Designing a small binder against a CH-like domain

The site in question mixes exposed aromatic rings with charged side chains, many of them arginines, spread over helices and loops. A binder has to cover the nonpolar surfaces without leaving the charges stranded, and arginine poses both problems at once, with a greasy stalk and a positive tip. The target is a CH-like domain-containing protein from the obscura group of fruit flies, and the binder is a helical miniprotein of 88 residues. All structures and binding outcomes here come from computation, not experiment.

Target sequence: MPFFRELNYEQRQALEEWLKKYEVELNFRTRNEFSDAFAVAKLFDKVHPGLVDFRCYLARSSVALKKQNWHIFNIRTLKRMNMGLSQRDLYRLARGGGWALETLLYKLMMTDVPPRVEGGEEGTLQESRD

Starting binder sequence: QLSIEELPEEIQELMRIAFALNEEAFDEPFEEYDPDEAEEEAEELDSLSNAEFVAEILRRYGAKNSRKAAVVVEARIWLLRKEARRLQ

Modelled complex:
Amino acid sequence: MPFFRELNYEQRQALEEWLKKYEVELNFRTRNEFSDAFAVAKLFDKVHPGLVDFRCYLARSSVALKKQNWHIFNIRTLKRMNMGLSQRDLYRLARGGGWALETLLYKLMMTDVPPRVEGGEEGTLQESRD
Amino acid sequence: QLSIEELPEEIQELMRIAFALNEEAFDEPFEEYDPDEAEEEAEELDSLSNAEFVAEILRRYGAKNSRKAAVVVEARIWLLRKEARRLQ
């Protein structure tokens, strides 16, 4: 499936409602803030605590430097989540591209499930030999 | 102007247009935008139909600043989404 798809009206509404859970508004006013991967990484870490090593990032304002932050975020976080992006998509995000950000955040929303405390695999006690 | 039933389709149409404008902006020199100006511009054009609105935005910004055009379209989408929520 293509990584980026246009969200339909209902998907966009679902995303907006979910973002309220993390005190995030996403619209034409806030979009530029999220063109820097540092801001998006903060949201990813709120959804999945411990996901992001913030020592890798400095807040950036130019498109070129924002793209570098997106490259770091792509390698260190997105690829590990099977959400890796192309170089063209990283540039779209750094320029504040409309659908690229919404699509990425919609995919993050789809990973926000109840804690996996009872995943299908119960951890063996101390590698229990019993 | 608009029934509750028609708003989602009108919003979806504008969403497609904003996507196309952002793709066109890809090959243009990057320019920053002022969201306050974009909102004021969308409010100024509130009485236009989507077709009239898009034609006017393309006239103002066409191949020169597709990013600014996209931001104004996104501002209109935001205003229409607020209206759709109010009509619920």

The binder's first helix runs past target Y9, W99 and R92. The following loop meets target R95, while the second and fourth helices gather around target F28. Each step changes binder residues in the best design so far, and a variant is carried forward only if it is predicted to bind better.

We begin with F19→Y and E74→Y. F19, in the first helix, rests against target E6 and W99, and E74, in the fourth, forms a salt bridge with target R31. Computed against the starting design, the outcome is negative for binding. Y19 lies against target G98 and W99, and Y74 against target F28 and R31. A neutral ring cannot replace an ion pair, which may be the cost, though either change could be responsible.

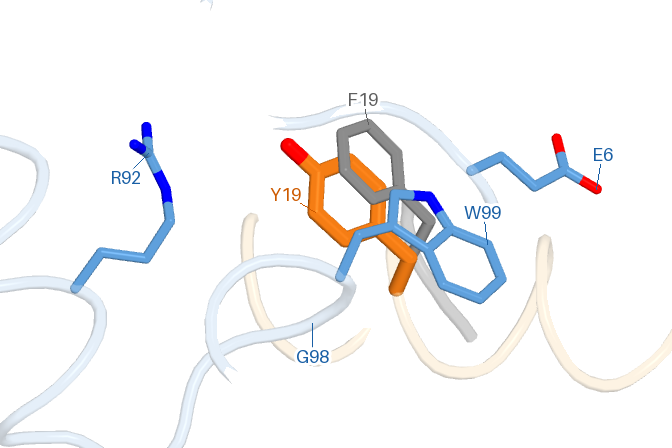
F19→Y, with the old side chain in gray, the new one in orange, and target E6, R92, G98 and W99 in blue. Throughout, dashed lines are the polar contacts of just the one model drawn; some don't hold up in repeat predictions, and the text doesn't count them.

The next step combines F19→D, at the same ring beside target W99, with A75→L, where a fourth-helix alanine touches target F28. In this variant, the predicted interaction is greatly weakened, and no reliable bound arrangement emerges. Aspartate would put a negative charge near target E6, and leucine may not fit where a methyl group did.

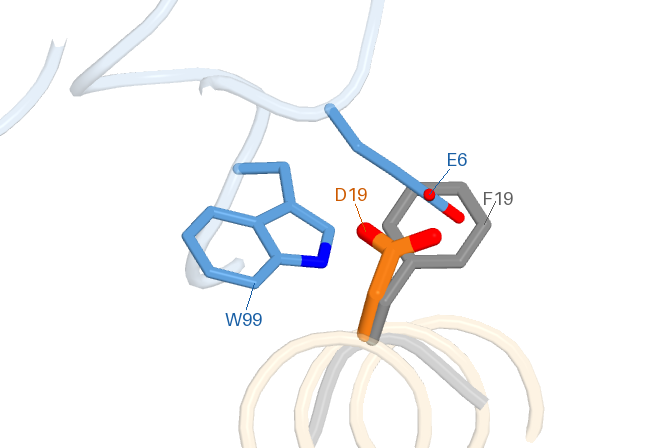
F19→D laid onto the earlier design's pose, with target E6 and W99.

Now take D36→Q and A75→M. D36, in the second helix, pairs with target R29, and A75 again faces target F28. The variant looks like a far worse binder in the model, which cannot place it with confidence. Losing the charge and crowding the ring are both plausible causes.

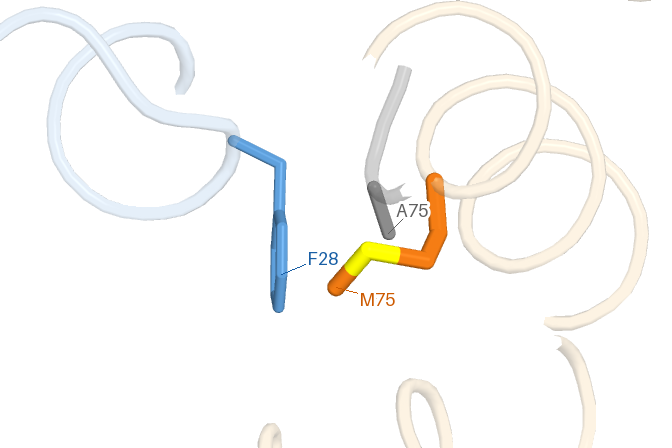
A75→M beside target F28.

Three first-helix changes come together in F19→W, N22→H and E23→N. The old residues respectively touch target E6 and W99, lie against target G98, and pair with target R92. The computed outcome is flat for binding. W19 reaches target F4, R5 and W99, H22 hydrogen-bonds to the backbone of target G98, and N23 only grazes target R92. The new contacts may offset the lost salt bridge.

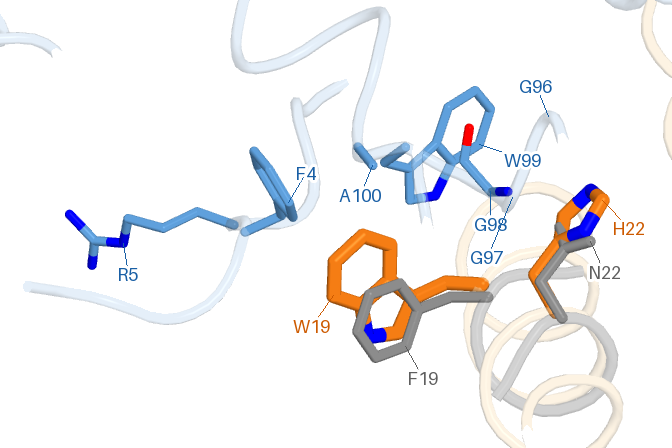
F19→W and N22→H, with target F4, R5, G98 and W99.

I11→V shortens a first-helix side chain that leans on target Y9. The predicted interaction is preserved. Valine still reaches the ring, so the extra carbon of isoleucine seems to add little.

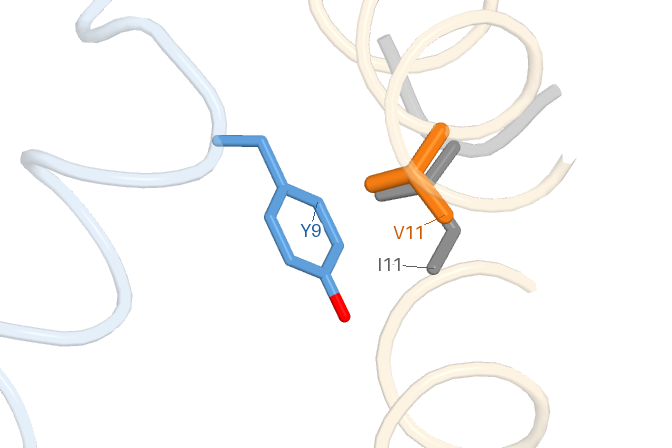
I11→V beside target Y9.

Next come P8→M, at a first-helix proline against target Y9, and E74→R, at the partner of target R31. The variant looks like a much poorer binder in the prediction, with no dependable docked structure. Arginine facing arginine would turn attraction into repulsion, a likely reason, although the methionine is not tested alone.

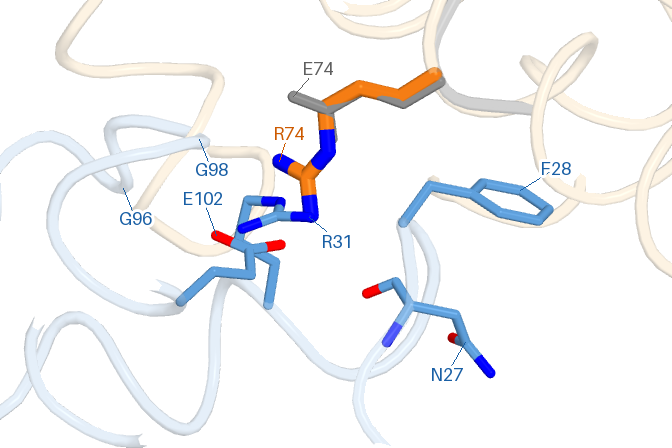
E74→R laid onto the earlier design's pose, with target F28, R31 and E102.

F26→R is paired with A75→V. F26, late in the first helix, sits against target R88, Y91 and R92, while A75 meets target F28. The computed result is strongly negative for binding, and the complex is left uncertain. The new arginine would land among positive charges. Also, leucine, methionine and valine at 75 have all accompanied large losses, which suggests a tight space, though each came with another change.

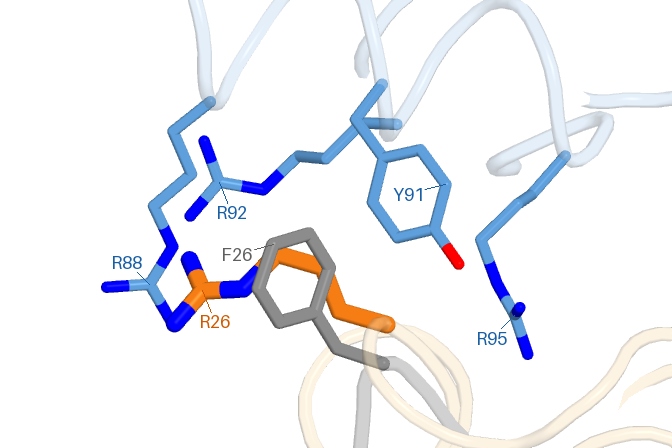
F26→R laid onto the earlier design's pose, with target R88, Y91, R92 and R95.

F19→W returns, at the contact with target E6 and W99, this time with E39→P. E39, in the second helix, touches target F28 and forms a salt bridge with target R29. The modelled interaction is severely weakened, and the binder finds no convincing position. Since W19 was tolerated earlier, suspicion falls on proline, which removes both the charge and a backbone NH that a helix needs.

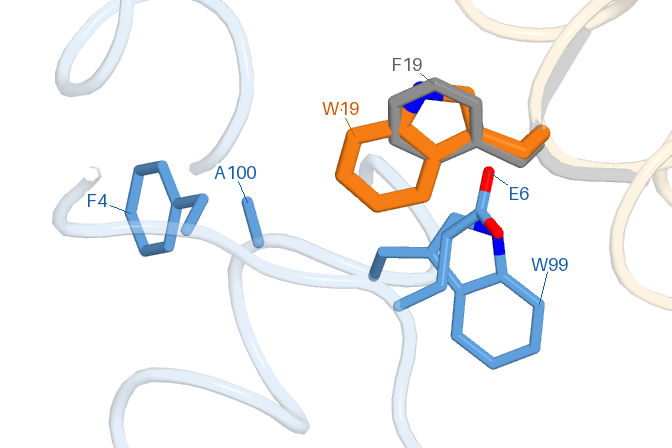
F19→W laid onto the earlier design's pose, with target F4, E6 and W99.

Consider E28→Q and A84→I. Binder E28, in the loop, hydrogen-bonds through its backbone to target R95, and A84, in the fourth helix, just brushes target Y9. The variant is predicted to bind neither better nor worse. Q28 keeps the bond, which does not involve its side chain. I84 settles against target Y9, but binder M15 loses hold of target W99, perhaps cancelling the gain.

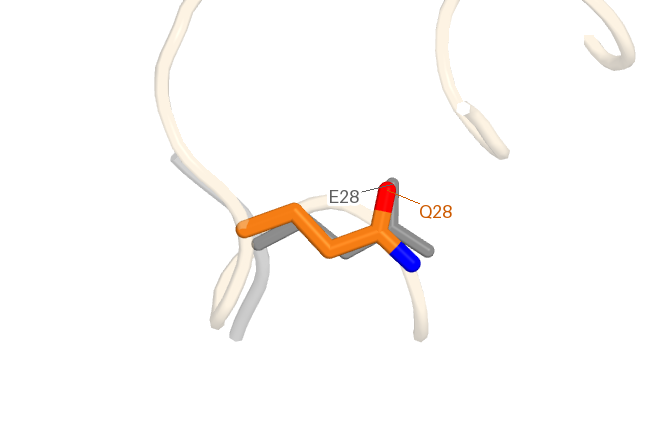
E28→Q, with no target residue close enough to be drawn.

The next step makes P8→K and Q12→E in the first helix. P8 touches target Y9, while Q12 touches target N8 and hydrogen-bonds to the backbone of target Y9. The computed outcome is positive for binding, and this becomes the best design so far. K8 keeps the ring contact and adds a salt bridge to target E10. E12 keeps the hydrogen bond and touches target Y9, but brings its own negative charge near target E10. Lysine is thus the likelier source of the gain, though the two are not separated.

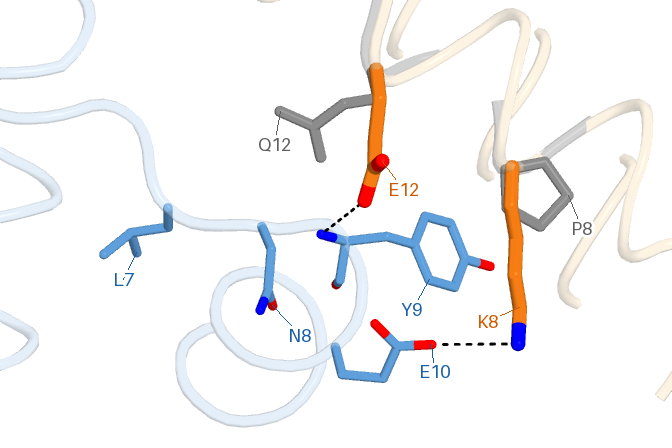
P8→K and Q12→E, with target L7, N8, Y9 and E10.

On this new background come E28→K, E74→M and R85→F. Binder E28 makes the backbone bond to target R95, E74 pairs with target R31, and R85, in the fourth helix, pairs with target E16. The predicted interaction is much weakened, with no trustworthy placement. Stripping away salt bridges while adding a positive charge near target R95 could explain this. Every variant that gives up E74 has fared worse, though never with that change alone.

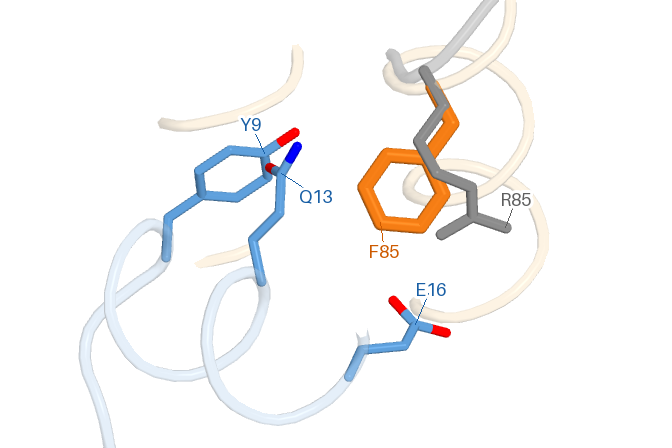
R85→F laid onto the earlier design's pose, with target Y9, Q13 and E16.

F30→Y adds a hydroxyl to a loop residue nestled against target V63 and R95. In the model, it looks like neither a better nor a worse binder than the best design so far. Tyrosine keeps the same neighbors, so the ring probably does the work.

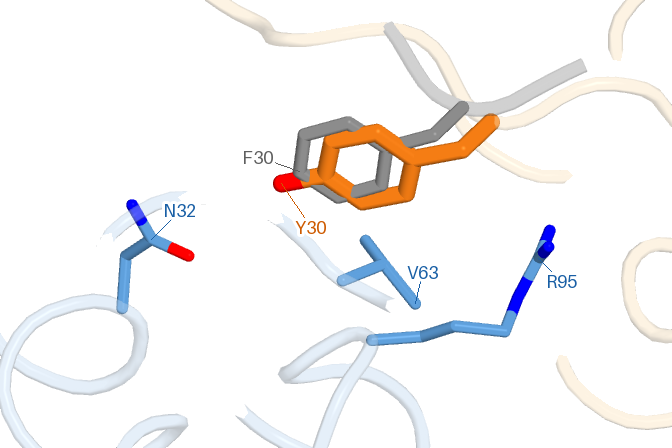
F30→Y, with target N32, V63 and R95.

F26→L replaces the ring lying against target R88, Y91 and R92 with a smaller, branched side chain. The computed result is positive for binding, and L26 is carried forward. Leucine leaves target R88, contacts target Y91, R92 and R95, and makes a backbone hydrogen bond to R95. As the only change, it earns the credit, probably by fitting better between the tyrosine and the arginine stalks.

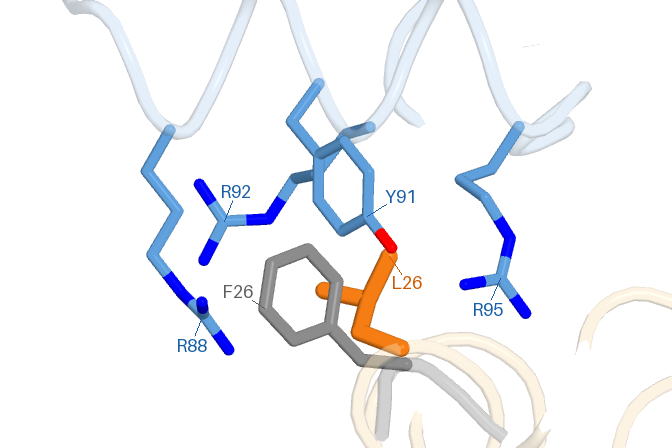
F26→L, with target R88, Y91, R92 and R95.

K8→E reverses the charge of the residue that touches target Y9 and pairs with target E10. The predicted interaction is weakened. E8 still lies against the ring, but the salt bridge is gone. This single change supports the idea that the positive charge at 8 matters.

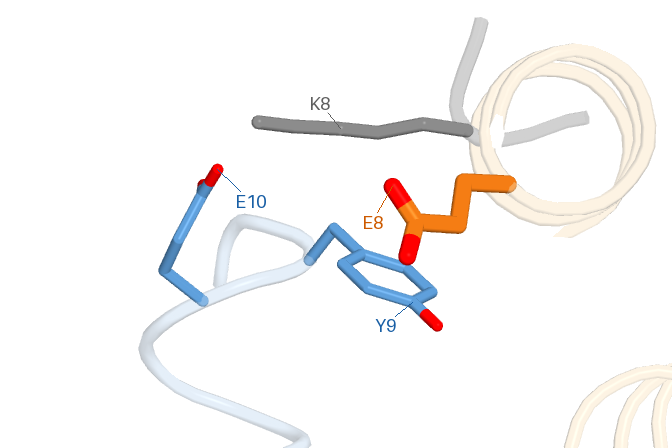
K8→E, with target Y9 and E10.

Now combine L26→E, P35→F and R81→K. L26 sits among target Y91, R92 and R95, and P35, in the second helix, touches target F28 and R29. R81, in the fourth, lies close to the like-charged target R12 and hydrogen-bonds to target Q13. The variant looks like a far worse binder in the prediction. E26 gains a salt bridge to target R88 but gives up leucine's nonpolar contacts, and F35 keeps proline's neighbors. K81 pairs with target E16, while binder R85 loses that partner. Both charges tried at 26 accompany large losses, suggesting a need for nonpolar contact, though other changes cloud each case.

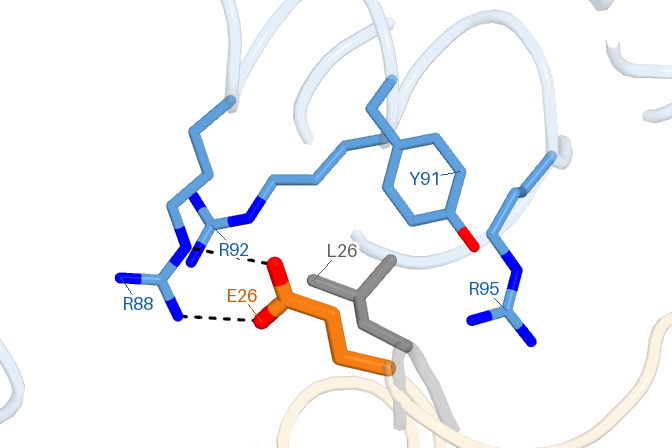
L26→E, with target R88, Y91, R92 and R95.

P35→A alters only the proline against target F28 and R29. Computed against the best design so far, the outcome is flat for binding. Alanine touches the same residues, so the proline ring appears dispensable.

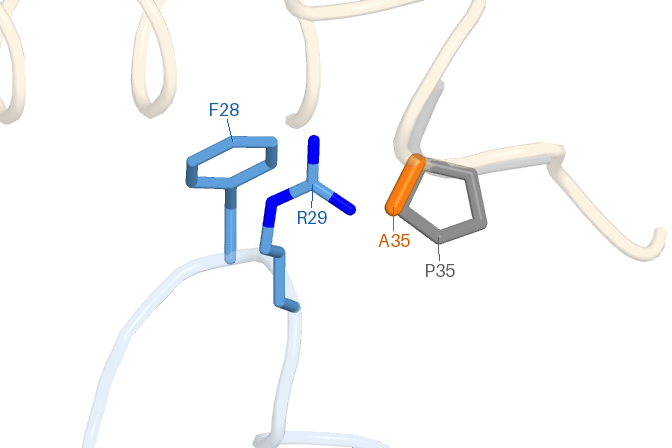
P35→A, with target F28 and R29.

Another step brings E12→Q, M15→Y and A84→T. Binder E12 bonds to the backbone of target Y9 and sits near target E10. M15, in the first helix, by now only skims target E6, L7, N8 and R12, and A84 hardly reaches target Y9. The predicted interaction is strengthened, and all three changes are kept. Q12 hydrogen-bonds to the backbone of target L7 and touches target N8 and Y9, Y15 lies against target R12, and T84 remains marginal. Nearby, binder R16 gains a salt bridge to target E6 and contact with target W99, while binder R81 moves off target R12. Relief of like-charge repulsion and closer packing may both help, but no single change can be credited.

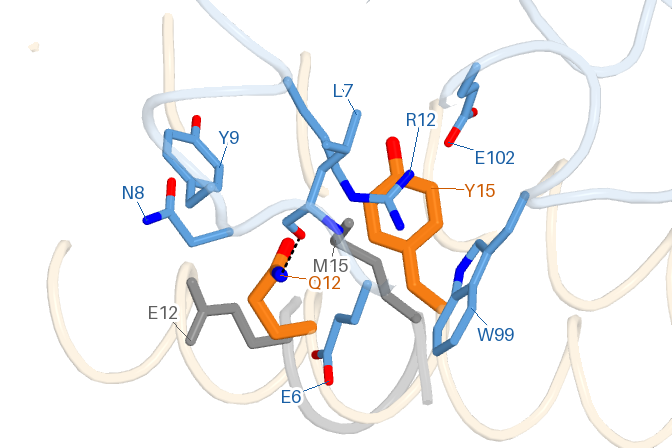
E12→Q and M15→Y, with target L7, N8, Y9, R12 and W99.

This is the best design overall, with a confidently modelled interface and far better predicted binding than the start. It carries P8→K, M15→Y, F26→L and A84→T, with position 12 back at glutamine.

Final binder sequence: QLSIEELKEEIQELYRIAFALNEEALDEPFEEYDPDEAEEEAEELDSLSNAEFVAEILRRYGAKNSRKAAVVVEARIWLLRKETRRLQ

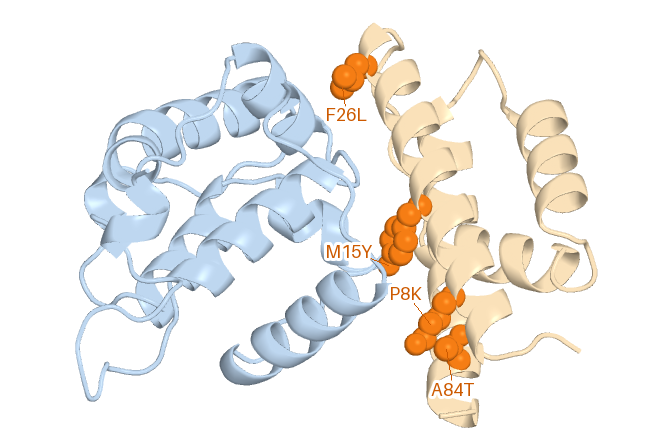
The final complex, with the target in pale blue, the binder in pale orange, and side chains that differ from the start as orange spheres.

The predictions favor nonpolar cover for this target's rings and arginine stalks. At binder position 26, leucine does better than phenylalanine against target Y91, R92 and R95. Aromatic residues suit 19, beside target W99, and 30, beside target V63 and R95. Position 11 accepts isoleucine or valine, and 35 accepts proline or alanine.

They also favor matched charges, most clearly lysine at 8 for target E10. On evidence from combined changes, they favor keeping acids at 36 and 39 for target R29, an acid at 74 for target R31, and arginine at 85 for target E16, along with glutamine at 12 and tyrosine at 15. The model disfavors glutamate at 8, and the combined changes caution against anything larger than alanine at 75, a charge at 26, aspartate at 19, and proline at 39.